Editing a nanobody against an archaeal DUF192 domain-containing protein

The target was a DUF192 domain-containing protein from Archaea: MIQNKTKNKILTDESKLLSNPWEQSKGLMFSKKKGDYGLIFDFGKERQVSLHMFFVFYSIDVLFLDSNKKVVDMKQGFKPFTTYTAKKRVKYVLELPNKVISLTNTSLGDLISIK

The starting nanobody, numbered sequentially rather than by an antibody scheme, was: QVQLAESGGGLVQAGGSLRLSCAASGRTSSLRVMGWFRQAPGKERDFVAGILVSSGSTYYADSVKGRFTITRDNYKNTLYLQMDSLKPEDTAVYYCKGISGGRYFDYKDMVWGQGTLVTVSS

Structure prediction before any mutation:
């Protein structure tokens, strides 16, 4: 479960931590859209991160978290075959179903809990 | 460390064909995904077609499916876009893009070509 503690909202009920480089390299590529399911990328330390959506065939929402799990950047409606570079250094990235950010009123500075 | 150069653009009448080329140079063995994008005047750069280097898997925007074919020559490190049944709506600057790395990458591992203009007259 991924929760926005600041807004007291559930972001997703189901989640998977991607902890090895192979899983992180592929992510959602060639996958089917899953409602209420989030991917958690833990990079181990804060770093610069860019993402691509080649061969991810549906839009997603993305949260970028610092080491305290605070939202420091967001990308809503991240489209297939596009790229995004996080505006801040981050330790975690959350890939969430499209529109979860707007439906939960998630904002910069919000604190995220991952269980 | 990878450079991309497009060629093959030009003026063509509706219903005609063009073949675009994108020559890759430098550390080309690091490329993982490549694609063609286009930008019509006053519009954002839109996806046209993509290819996964390792498997050759391809994907097309709905607007070009069945008319355009993306291919890659691994020996020449050249990406192609065969464009058939061209329409005035296909008029744009066409860009080649390559990314070295997985879904998460360093921004310097993404490269664009300089673009080639395609004009389709009615």
């Amino acid at each position: 479960m991924i929760q926005n503690k600041t807004k007291n909202k559930i972001l997703t009920d189901e989640s998977k931590l991607l902890s090895n480089p192979w899983e992180q390299s592929k992510g959602l590529m060639f996958s089917k859209k899953k409602g209420d399911y989030g991917l958690i990328f833990d990079f181990g330390k804060e770093r610069q991160v860019s993402l691509h959506m080649f061969f991810v065939f549906y839009s997603i929402d993305v949260l970028f978290l610092d080491s305290n799990k605070k939202v420091v950047d967001m990308k809503q409606g991240f489209k297939p075959f596009t790229t995004y570079t996080a505006k801040k250094r981050v330790k975690y990235v959350l890939e969430l179903p499209n529109k979860v950010i707007s439906l939960t009123n998630t904002s910069l500075g919000d604190l995220i809990s991952i269980k | 460390q990878v450079q991309l150069a497009e060629s093959g653009g030009g003026l063509v009448q509706a219903g005609g064909s063009l073949r675009l080329s994108c020559a890759a140079s430098g550390r080309t063995s690091s490329l993982r995904v490549m694609g063609w994008f286009r930008q019509a005047p006053g519009k954002e750069r839109d996806f046209v077609a993509g290819i996964l280097v390792s498997s050759g898997s391809t994907y097309y925007a709905d607007s070009v499916k069945g008319r355009f074919t993306i291919t890659r020559d691994n020996y020449k490190n050249t990406l192609y876009l065969q464009m058939d049944s061209l329409k005035p709506e296909d008029t744009a600057v066409y860009y080649c893009k390559g990314i070295s790395g997985g879904r998460y990458f360093d921004y310097k591992d993404m490269v664009w070509g300089q673009g080639t203009l395609v004009t389709v007259s009615s």

All structures and binding effects described here were computed by a predictive model, and none was measured at the bench.

The first variant was Gly35Met, in the binder's CDR1, where the glycine only grazed target Phe54. The calculation strongly disfavored it. No reliable bound arrangement emerged, so there were no new contacts to interpret. Glycine has no side chain, and there may simply have been no room for a methionine.

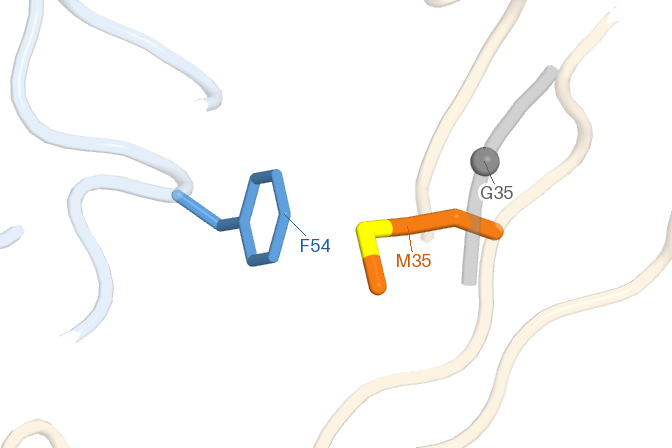
Gly35Met beside target Phe54, with the old residue in gray, the new one in orange and the target in blue. In every panel, a dashed line is a polar contact in that particular model; a bond that most other predictions lack is treated as absent in the text.

Tyr59Ile changed a CDR2 tyrosine that rested against target Phe55, Phe57 and Phe81. The modelled interface deteriorated sharply. Isoleucine reached the same phenylalanines, although binder Val33 lost contact with target His52. The local contacts did not explain so large an effect, but a branched aliphatic side chain may have fitted this aromatic cluster less well than a flat ring.

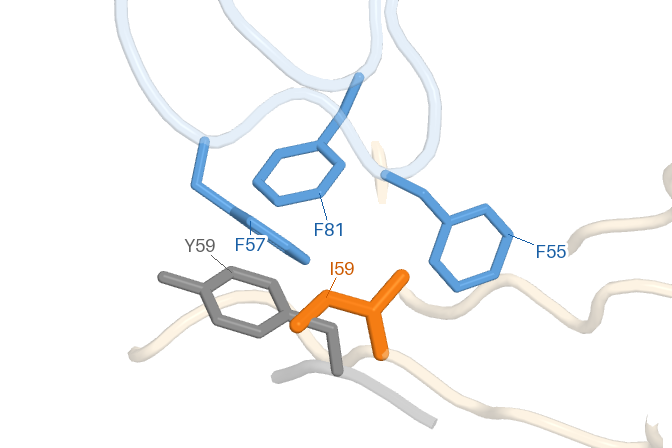
Tyr59Ile with target Phe55, Phe57 and Phe81.

Tyr59His replaced the same tyrosine, against the same phenylalanines. It was predicted to strengthen binding and became the best design so far. Histidine kept those partners, so contacts alone again gave no explanation. Plausibly the site suited a planar ring, and the smaller imidazole sat there more comfortably than the phenol.

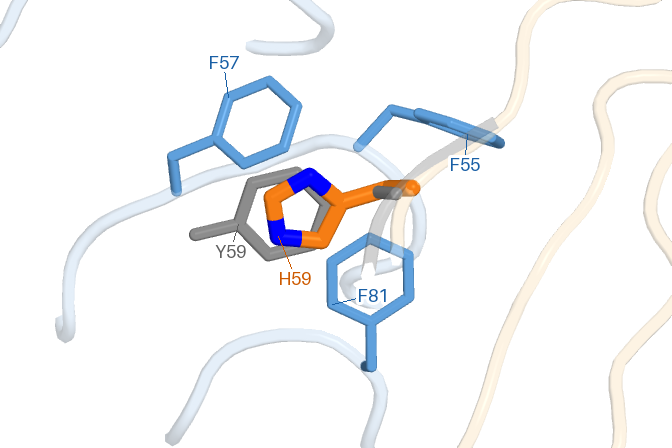
Tyr59His with target Phe55, Phe57 and Phe81.

With His59 carried forward, Arg103Gln altered CDR3. The arginine lay against target Ser25, Lys26, Met29, Leu51 and Val56, formed a salt bridge with Glu95, and made backbone hydrogen bonds with Ser25 and His52. The variant was disfavored by the calculation. Glutamine kept the backbone bonds and hydrogen-bonded to target Glu95 and the Leu28 backbone, but apparently this did not repay the lost charge pairing and packing.

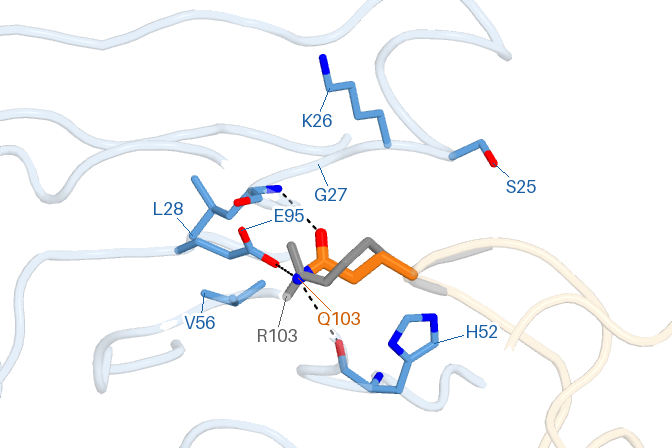
Arg103Gln with target Ser25, Lys26, Leu28, His52, Val56 and Glu95.

Further along CDR3, Tyr107Glu replaced a residue that leaned on target Gln48 and made a backbone hydrogen bond to it. Predicted binding was essentially unchanged, and the edit was not kept. The hydrogen bond survived, the packing disappeared, and binder Asp106 gained a salt bridge with target Arg47. Either the ring contributed little or the loss and gain cancelled.

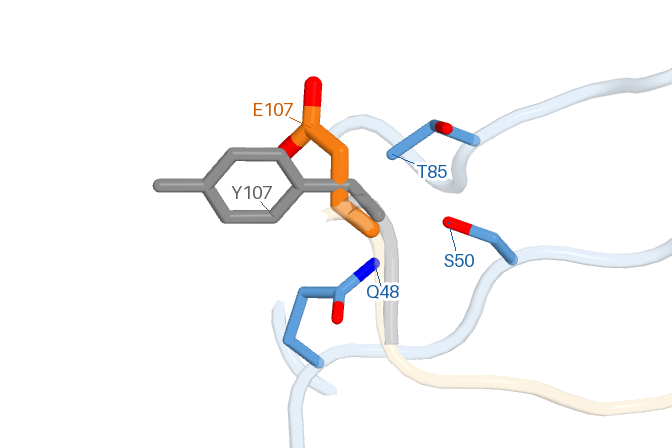
Tyr107Glu with target Gln48, Ser50 and Thr85.

Arg103Tyr + Tyr104Ile changed both the salt-bridging arginine and its CDR3 neighbor. Tyr104 sat among target Phe41, Phe43, Leu51 and Val93 and hydrogen-bonded to Glu95. The pair was predicted to weaken binding greatly. Both new residues merely brushed target Gln24, and binder Val33 came away from target His52. This stretch of the loop seemed to have lost its seat, though neither edit could be blamed individually.

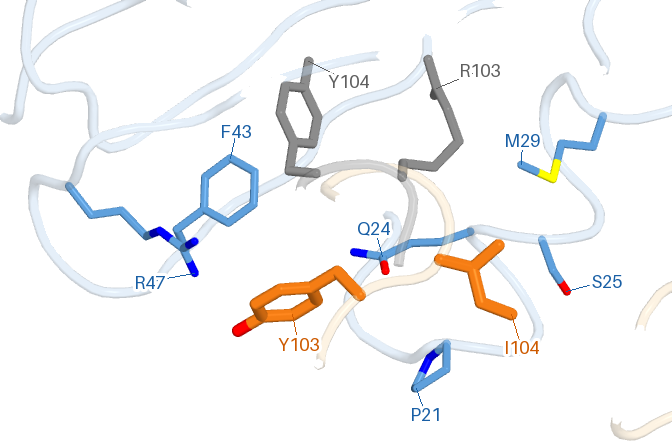
Arg103Tyr + Tyr104Ile near target Gln24, Ser25 and Phe43, with the old binder overlaid on the new pose.

Gly102Lys + Arg103Trp + Tyr104His edited those same positions plus the preceding glycine, whose backbone hydrogen-bonded to target His52. The modelled interface deteriorated badly. His104 reached target Phe41, His52 and Glu95, but Lys102 and Trp103 only skimmed the area around Gln24 and Ser25. The whole binder shifted, with its Val33 trading target His52 and Phe54 for Phe30 and Phe55. The added bulk probably could not fit in the original arrangement.

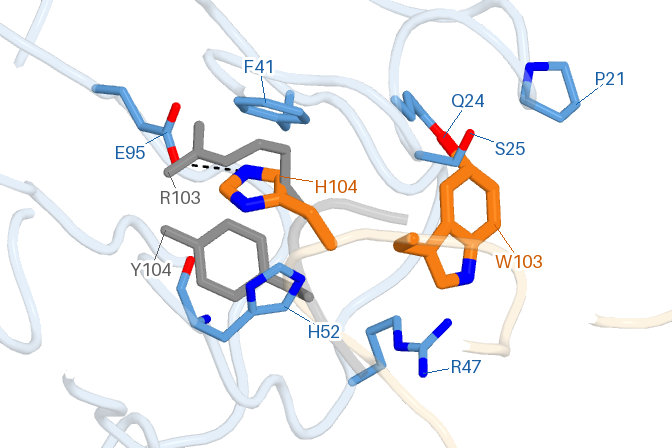
Arg103Trp + Tyr104His near target Gln24, Ser25, Phe41, His52 and Glu95, with the old binder overlaid on the new pose.

Arg32Asn + Leu52Tyr combined an edit in CDR1, where the arginine had no consistent partner, with one in CDR2, where the leucine touched target Phe30 and Phe55. The modelled interface improved, and both edits joined His59 in the best design so far. Asn32 hydrogen-bonded to target His52, binder Tyr52 kept the leucine's partners and added Met29, and binder Val33 gained contact with target Phe55. A broader ring plausibly covered this hydrophobic patch better, but the variant did not separate the two edits.

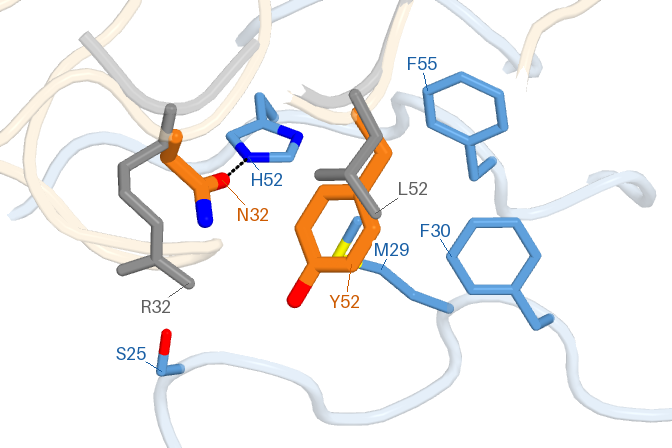
Arg32Asn + Leu52Tyr with target Met29, Phe30, His52 and Phe55.

Phe105Lys replaced a CDR3 ring that lay along the target strand of Ser50, Leu51 and His52, with its backbone paired to Ser50. The calculation heavily disfavored the change. Lysine retained only the backbone pairing, and binder Met110 took up the vacated contacts. Binder Asn32 and Gly102 lost their hydrogen bonds to target His52, suggesting that the ring had both covered the strand and helped position its neighbors.

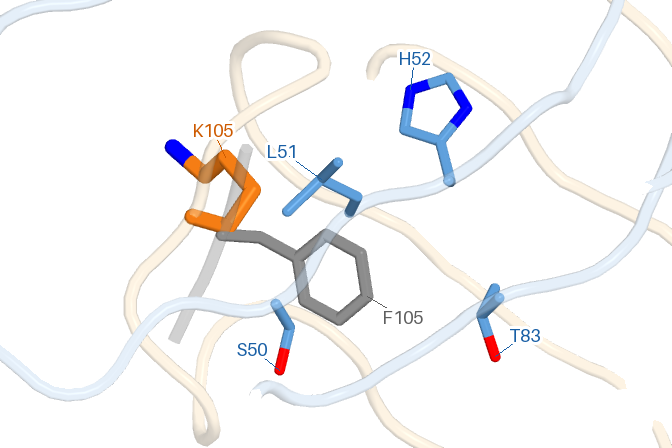
Phe105Lys with target Ser50, Leu51, His52 and Thr83.

In Ser57Trp + Arg103Tyr, the outgoing residues were a CDR2 serine touching target Phe30 and the arginine paired with target Glu95. Predicted binding weakened greatly. Tryptophan found no partner beyond Phe30. Tyr103 packed broadly and hydrogen-bonded to Glu95, but the salt bridge and the backbone bond to target Ser25 were gone, as was the bond from binder Gly102 to target His52. A rigid ring may have distorted the loop, although the tryptophan could also have contributed.

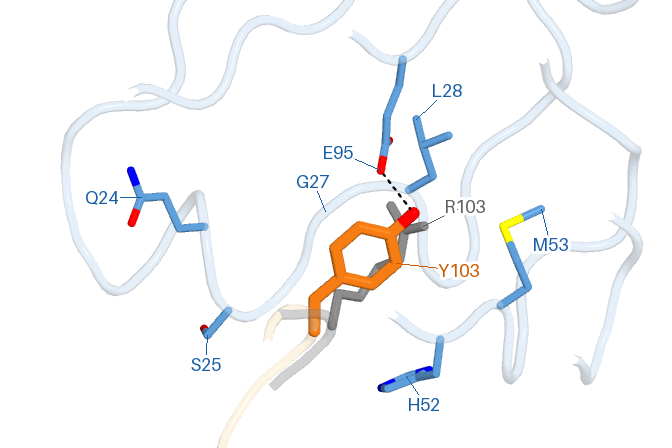
Arg103Tyr with target Ser25, Gly27, His52 and Glu95.

Tyr107Glu then came up again, now in the design carrying Asn32 and Tyr52, where Tyr107 made only glancing contact with target Gln48, Ser50 and Thr85. The calculation was indifferent, and the tyrosine stayed. Glutamate touched the same residues just as lightly, consistent with a peripheral position that tolerated a charge.

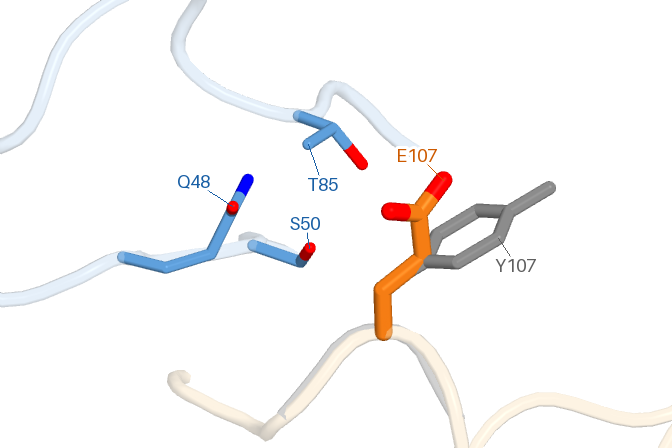
Tyr107Glu beside target Gln48, Ser50 and Thr85.

Tyr104Leu + Asp106Glu followed. Tyr104 occupied the pocket of target Phe41, Phe43, Val49, Leu51 and Val93 and bonded to Glu95, while Asp106 sat loosely by target Arg47, Gln48 and Ser50. The modelled interface held about level, and neither edit was retained. Leucine reached the same hydrophobic residues without the Glu95 bond, and Glu106 remained loosely engaged. Binder Gly102 lost its bond to target His52, and binder Arg103 its contact with Leu51. Hydrophobic filling seemed to matter more at 104 than the hydroxyl did.

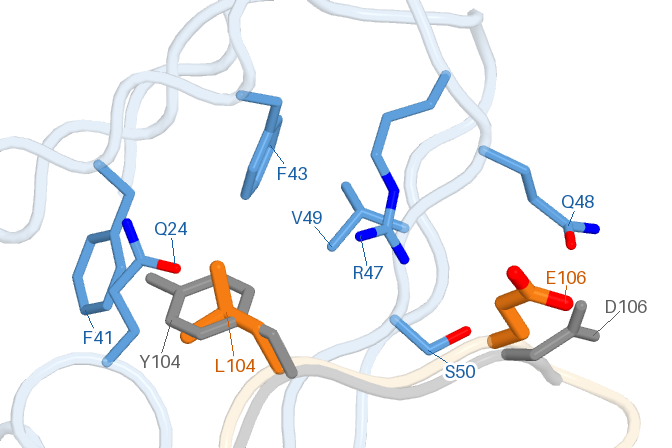
Tyr104Leu + Asp106Glu with target Phe41, Phe43, Arg47, Gln48, Val49 and Ser50.

Arg103Tyr + Tyr104Val + Tyr107Asp replaced the salt-bridging arginine, the pocket tyrosine and the peripheral tyrosine together. This combination was predicted to weaken binding. Tyr103 kept the backbone bonds to target Ser25 and His52 and hydrogen-bonded to Glu95, and Asp107 engaged target Gln48. Val104, however, fell short of target Val49 and Val93, and binder Gly102 lost its bond to His52. An underfilled pocket and the missing salt bridge were both possible causes.

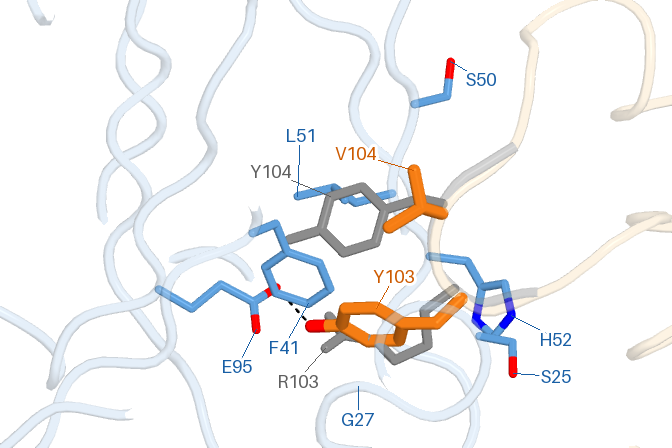
Arg103Tyr + Tyr104Val with target Ser25, Phe41, Leu51, His52 and Glu95.

Asn32Ser shortened the CDR1 residue that hydrogen-bonded to target His52. Predicted binding stayed much the same, and asparagine remained in place. Serine made no lasting contact with the target, so that hydrogen bond appeared dispensable. This hinted that Leu52Tyr had supplied more of the earlier gain, although removing Arg32 might also have helped.

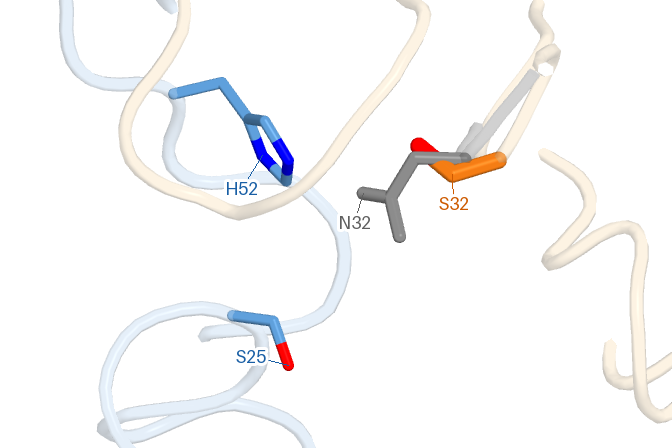
Asn32Ser with target Ser25 and His52.

Arg103Gln + Tyr104Leu + Tyr107Glu changed the arginine paired with target Glu95, the tyrosine in the hydrophobic pocket and the tyrosine near target Gln48. The calculation favored the variant, and all three edits entered the best design so far. Gln103 preserved the backbone pairing with target Ser25 and His52, rested against His52, and hydrogen-bonded to Glu95 and the backbones of Leu28 and His52. Leu104 kept the pocket's hydrophobic contacts, while Glu107 made a backbone hydrogen bond to target Gln48 and lay against Thr85.

Earlier, Arg103Gln alone had been disfavored, and the other two edits had appeared in neutral variants. Perhaps glutamine suited the site around Glu95 better once Tyr104 no longer bonded to the same carboxylate. Positions 32 and 52 of the binder had also changed since glutamine was first tried, so no single edit could take the credit.

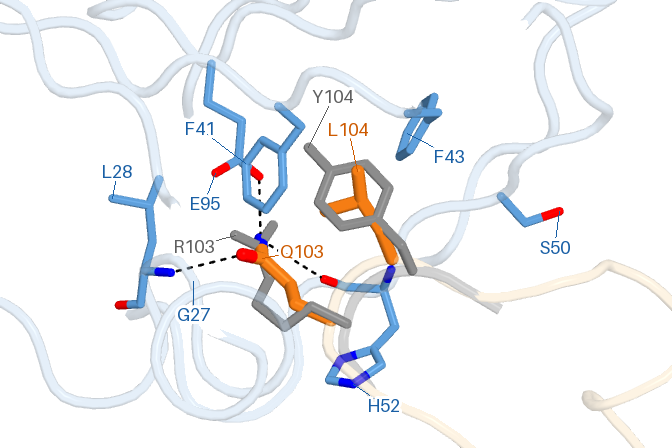
Arg103Gln + Tyr104Leu with target Leu28, Phe41, Phe43, His52 and Glu95.

Asn32Tyr + Gln103Tyr exchanged two amides for aromatic rings. Both old residues hydrogen-bonded to target His52, and the glutamine also bonded to Ser25, Leu28 and Glu95. The variant was strongly disfavored by the calculation, which could not place the binder with any certainty. Crowding around His52 was one possibility, but there were no trustworthy contacts to confirm it.

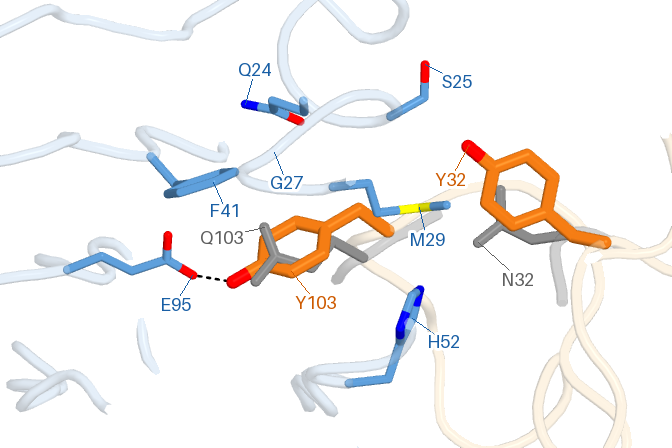
Asn32Tyr + Gln103Tyr with target Ser25, Met29, His52 and Glu95.

Tyr52Trp + Leu104Asn involved the CDR2 ring over target Met29, Phe30 and Phe55 and the CDR3 leucine in the hydrophobic pocket. The modelled interface deteriorated severely. Tryptophan kept the tyrosine's partners, and binder Phe105 gained contact with target Thr83. Asn104 retained only Phe43 from the pocket and hydrogen-bonded to the backbone of target Gln24. A small polar amide in a greasy site looked the likelier problem, though it was not tested alone.

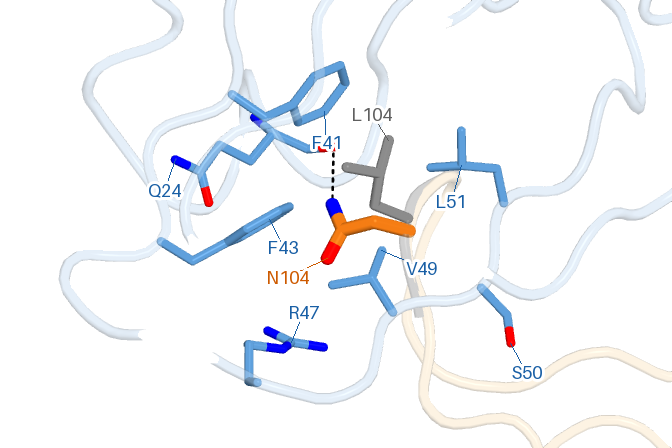
Leu104Asn with target Gln24, Phe41, Phe43, Val49 and Leu51.

Tyr52Lys + Gln103Tyr replaced that same CDR2 ring along with the glutamine bonded to target Ser25, Leu28, His52 and Glu95. Binding was predicted to weaken greatly. Lys52 touched target Phe55 but not Met29 or Phe30. Tyr103 kept bonds to His52 and Glu95 and packed more widely, yet lost those to Ser25 and Leu28. Binder Asn32 and Leu104 also parted from target His52 and Val93, respectively, while binder Phe105 gained Thr83. Poorer hydrophobic cover and a disturbed CDR3 may both have counted.

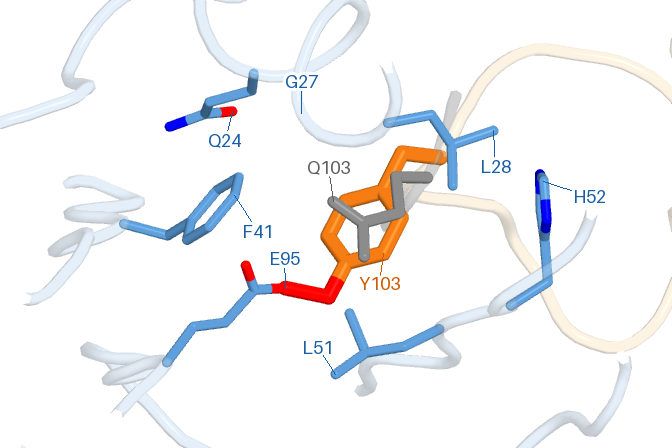
Gln103Tyr with target Gly27, Leu28, Phe41, Leu51, His52 and Glu95.

Phe105Ser put a small polar residue in place of the ring lying over target Ser50, Leu51 and His52. The modelled interface deteriorated sharply. Serine kept only the backbone pairing with Ser50, and binder Gln103 no longer rested against His52. New contacts from binder Glu107 and Met110 to that strand evidently did not compensate. As with lysine, the likely cost was the loss of the ring's broad nonpolar face.

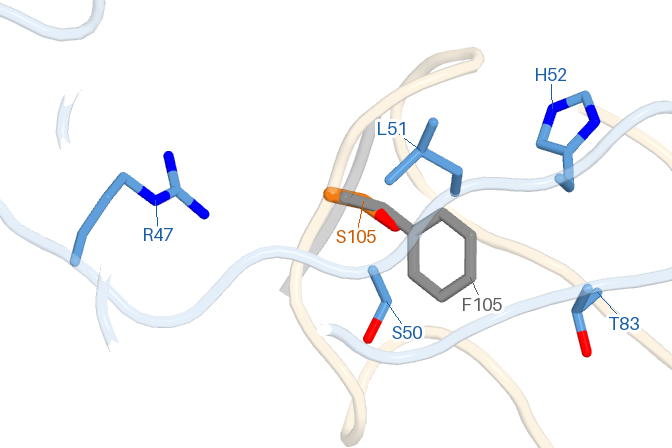
Phe105Ser with target Ser50, Leu51, His52 and Thr83.

The best design overall carried Arg32Asn + Leu52Tyr + Tyr59His + Arg103Gln + Tyr104Leu + Tyr107Glu, and its interface was modelled with confidence. The calculation favored it over the starting nanobody by a wide margin, and its sequence was: QVQLAESGGGLVQAGGSLRLSCAASGRTSSLNVMGWFRQAPGKERDFVAGIYVSSGSTHYADSVKGRFTITRDNYKNTLYLQMDSLKPEDTAVYYCKGISGGQLFDEKDMVWGQGTLVTVSS

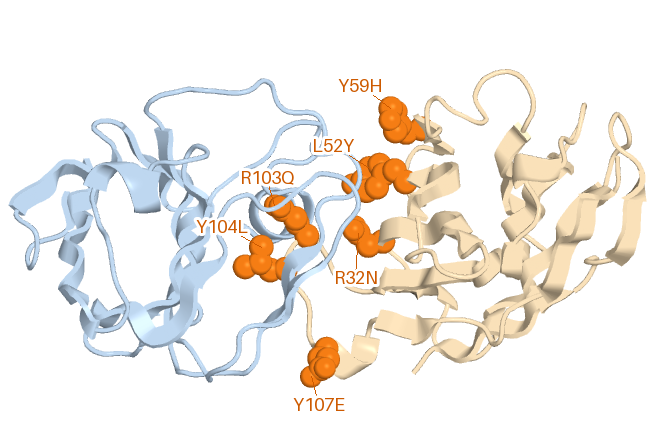
The whole final complex, with the target in pale blue, the binder in pale orange and side chains that differ from the start as orange spheres.

For this target, the predictions favored a binder anchored by CDR3 positions 103 to 105, with their backbone hydrogen-bonded to target Ser25, Ser50 and His52. Position 103 suited a flexible polar side chain able to reach target Glu95: arginine, or glutamine when accompanied by Leu104 and Glu107. Position 104 suited leucine or tyrosine, large and hydrophobic enough to span the pocket of target Phe41, Phe43, Val49, Leu51 and Val93. At 105, phenylalanine was strongly preferred to either polar replacement.

In CDR2, the predictions favored rings against the target's phenylalanine-rich loops, with tyrosine at 52 over Met29, Phe30 and Phe55, and histidine at 59 against Phe55, Phe57 and Phe81. Binder positions 32 and 107 were more forgiving, accepting asparagine or serine and tyrosine or glutamate, respectively.

The clearest things to avoid were methionine at 35, isoleucine at 59, and lysine or serine at 105. Every variant with an aromatic residue at 103, or with isoleucine, valine, histidine or asparagine at 104, was also disfavored, though these always came with other edits. Neighboring CDR3 edits were best judged together, since the favored combination was built from changes that had shown no predicted benefit in earlier variants.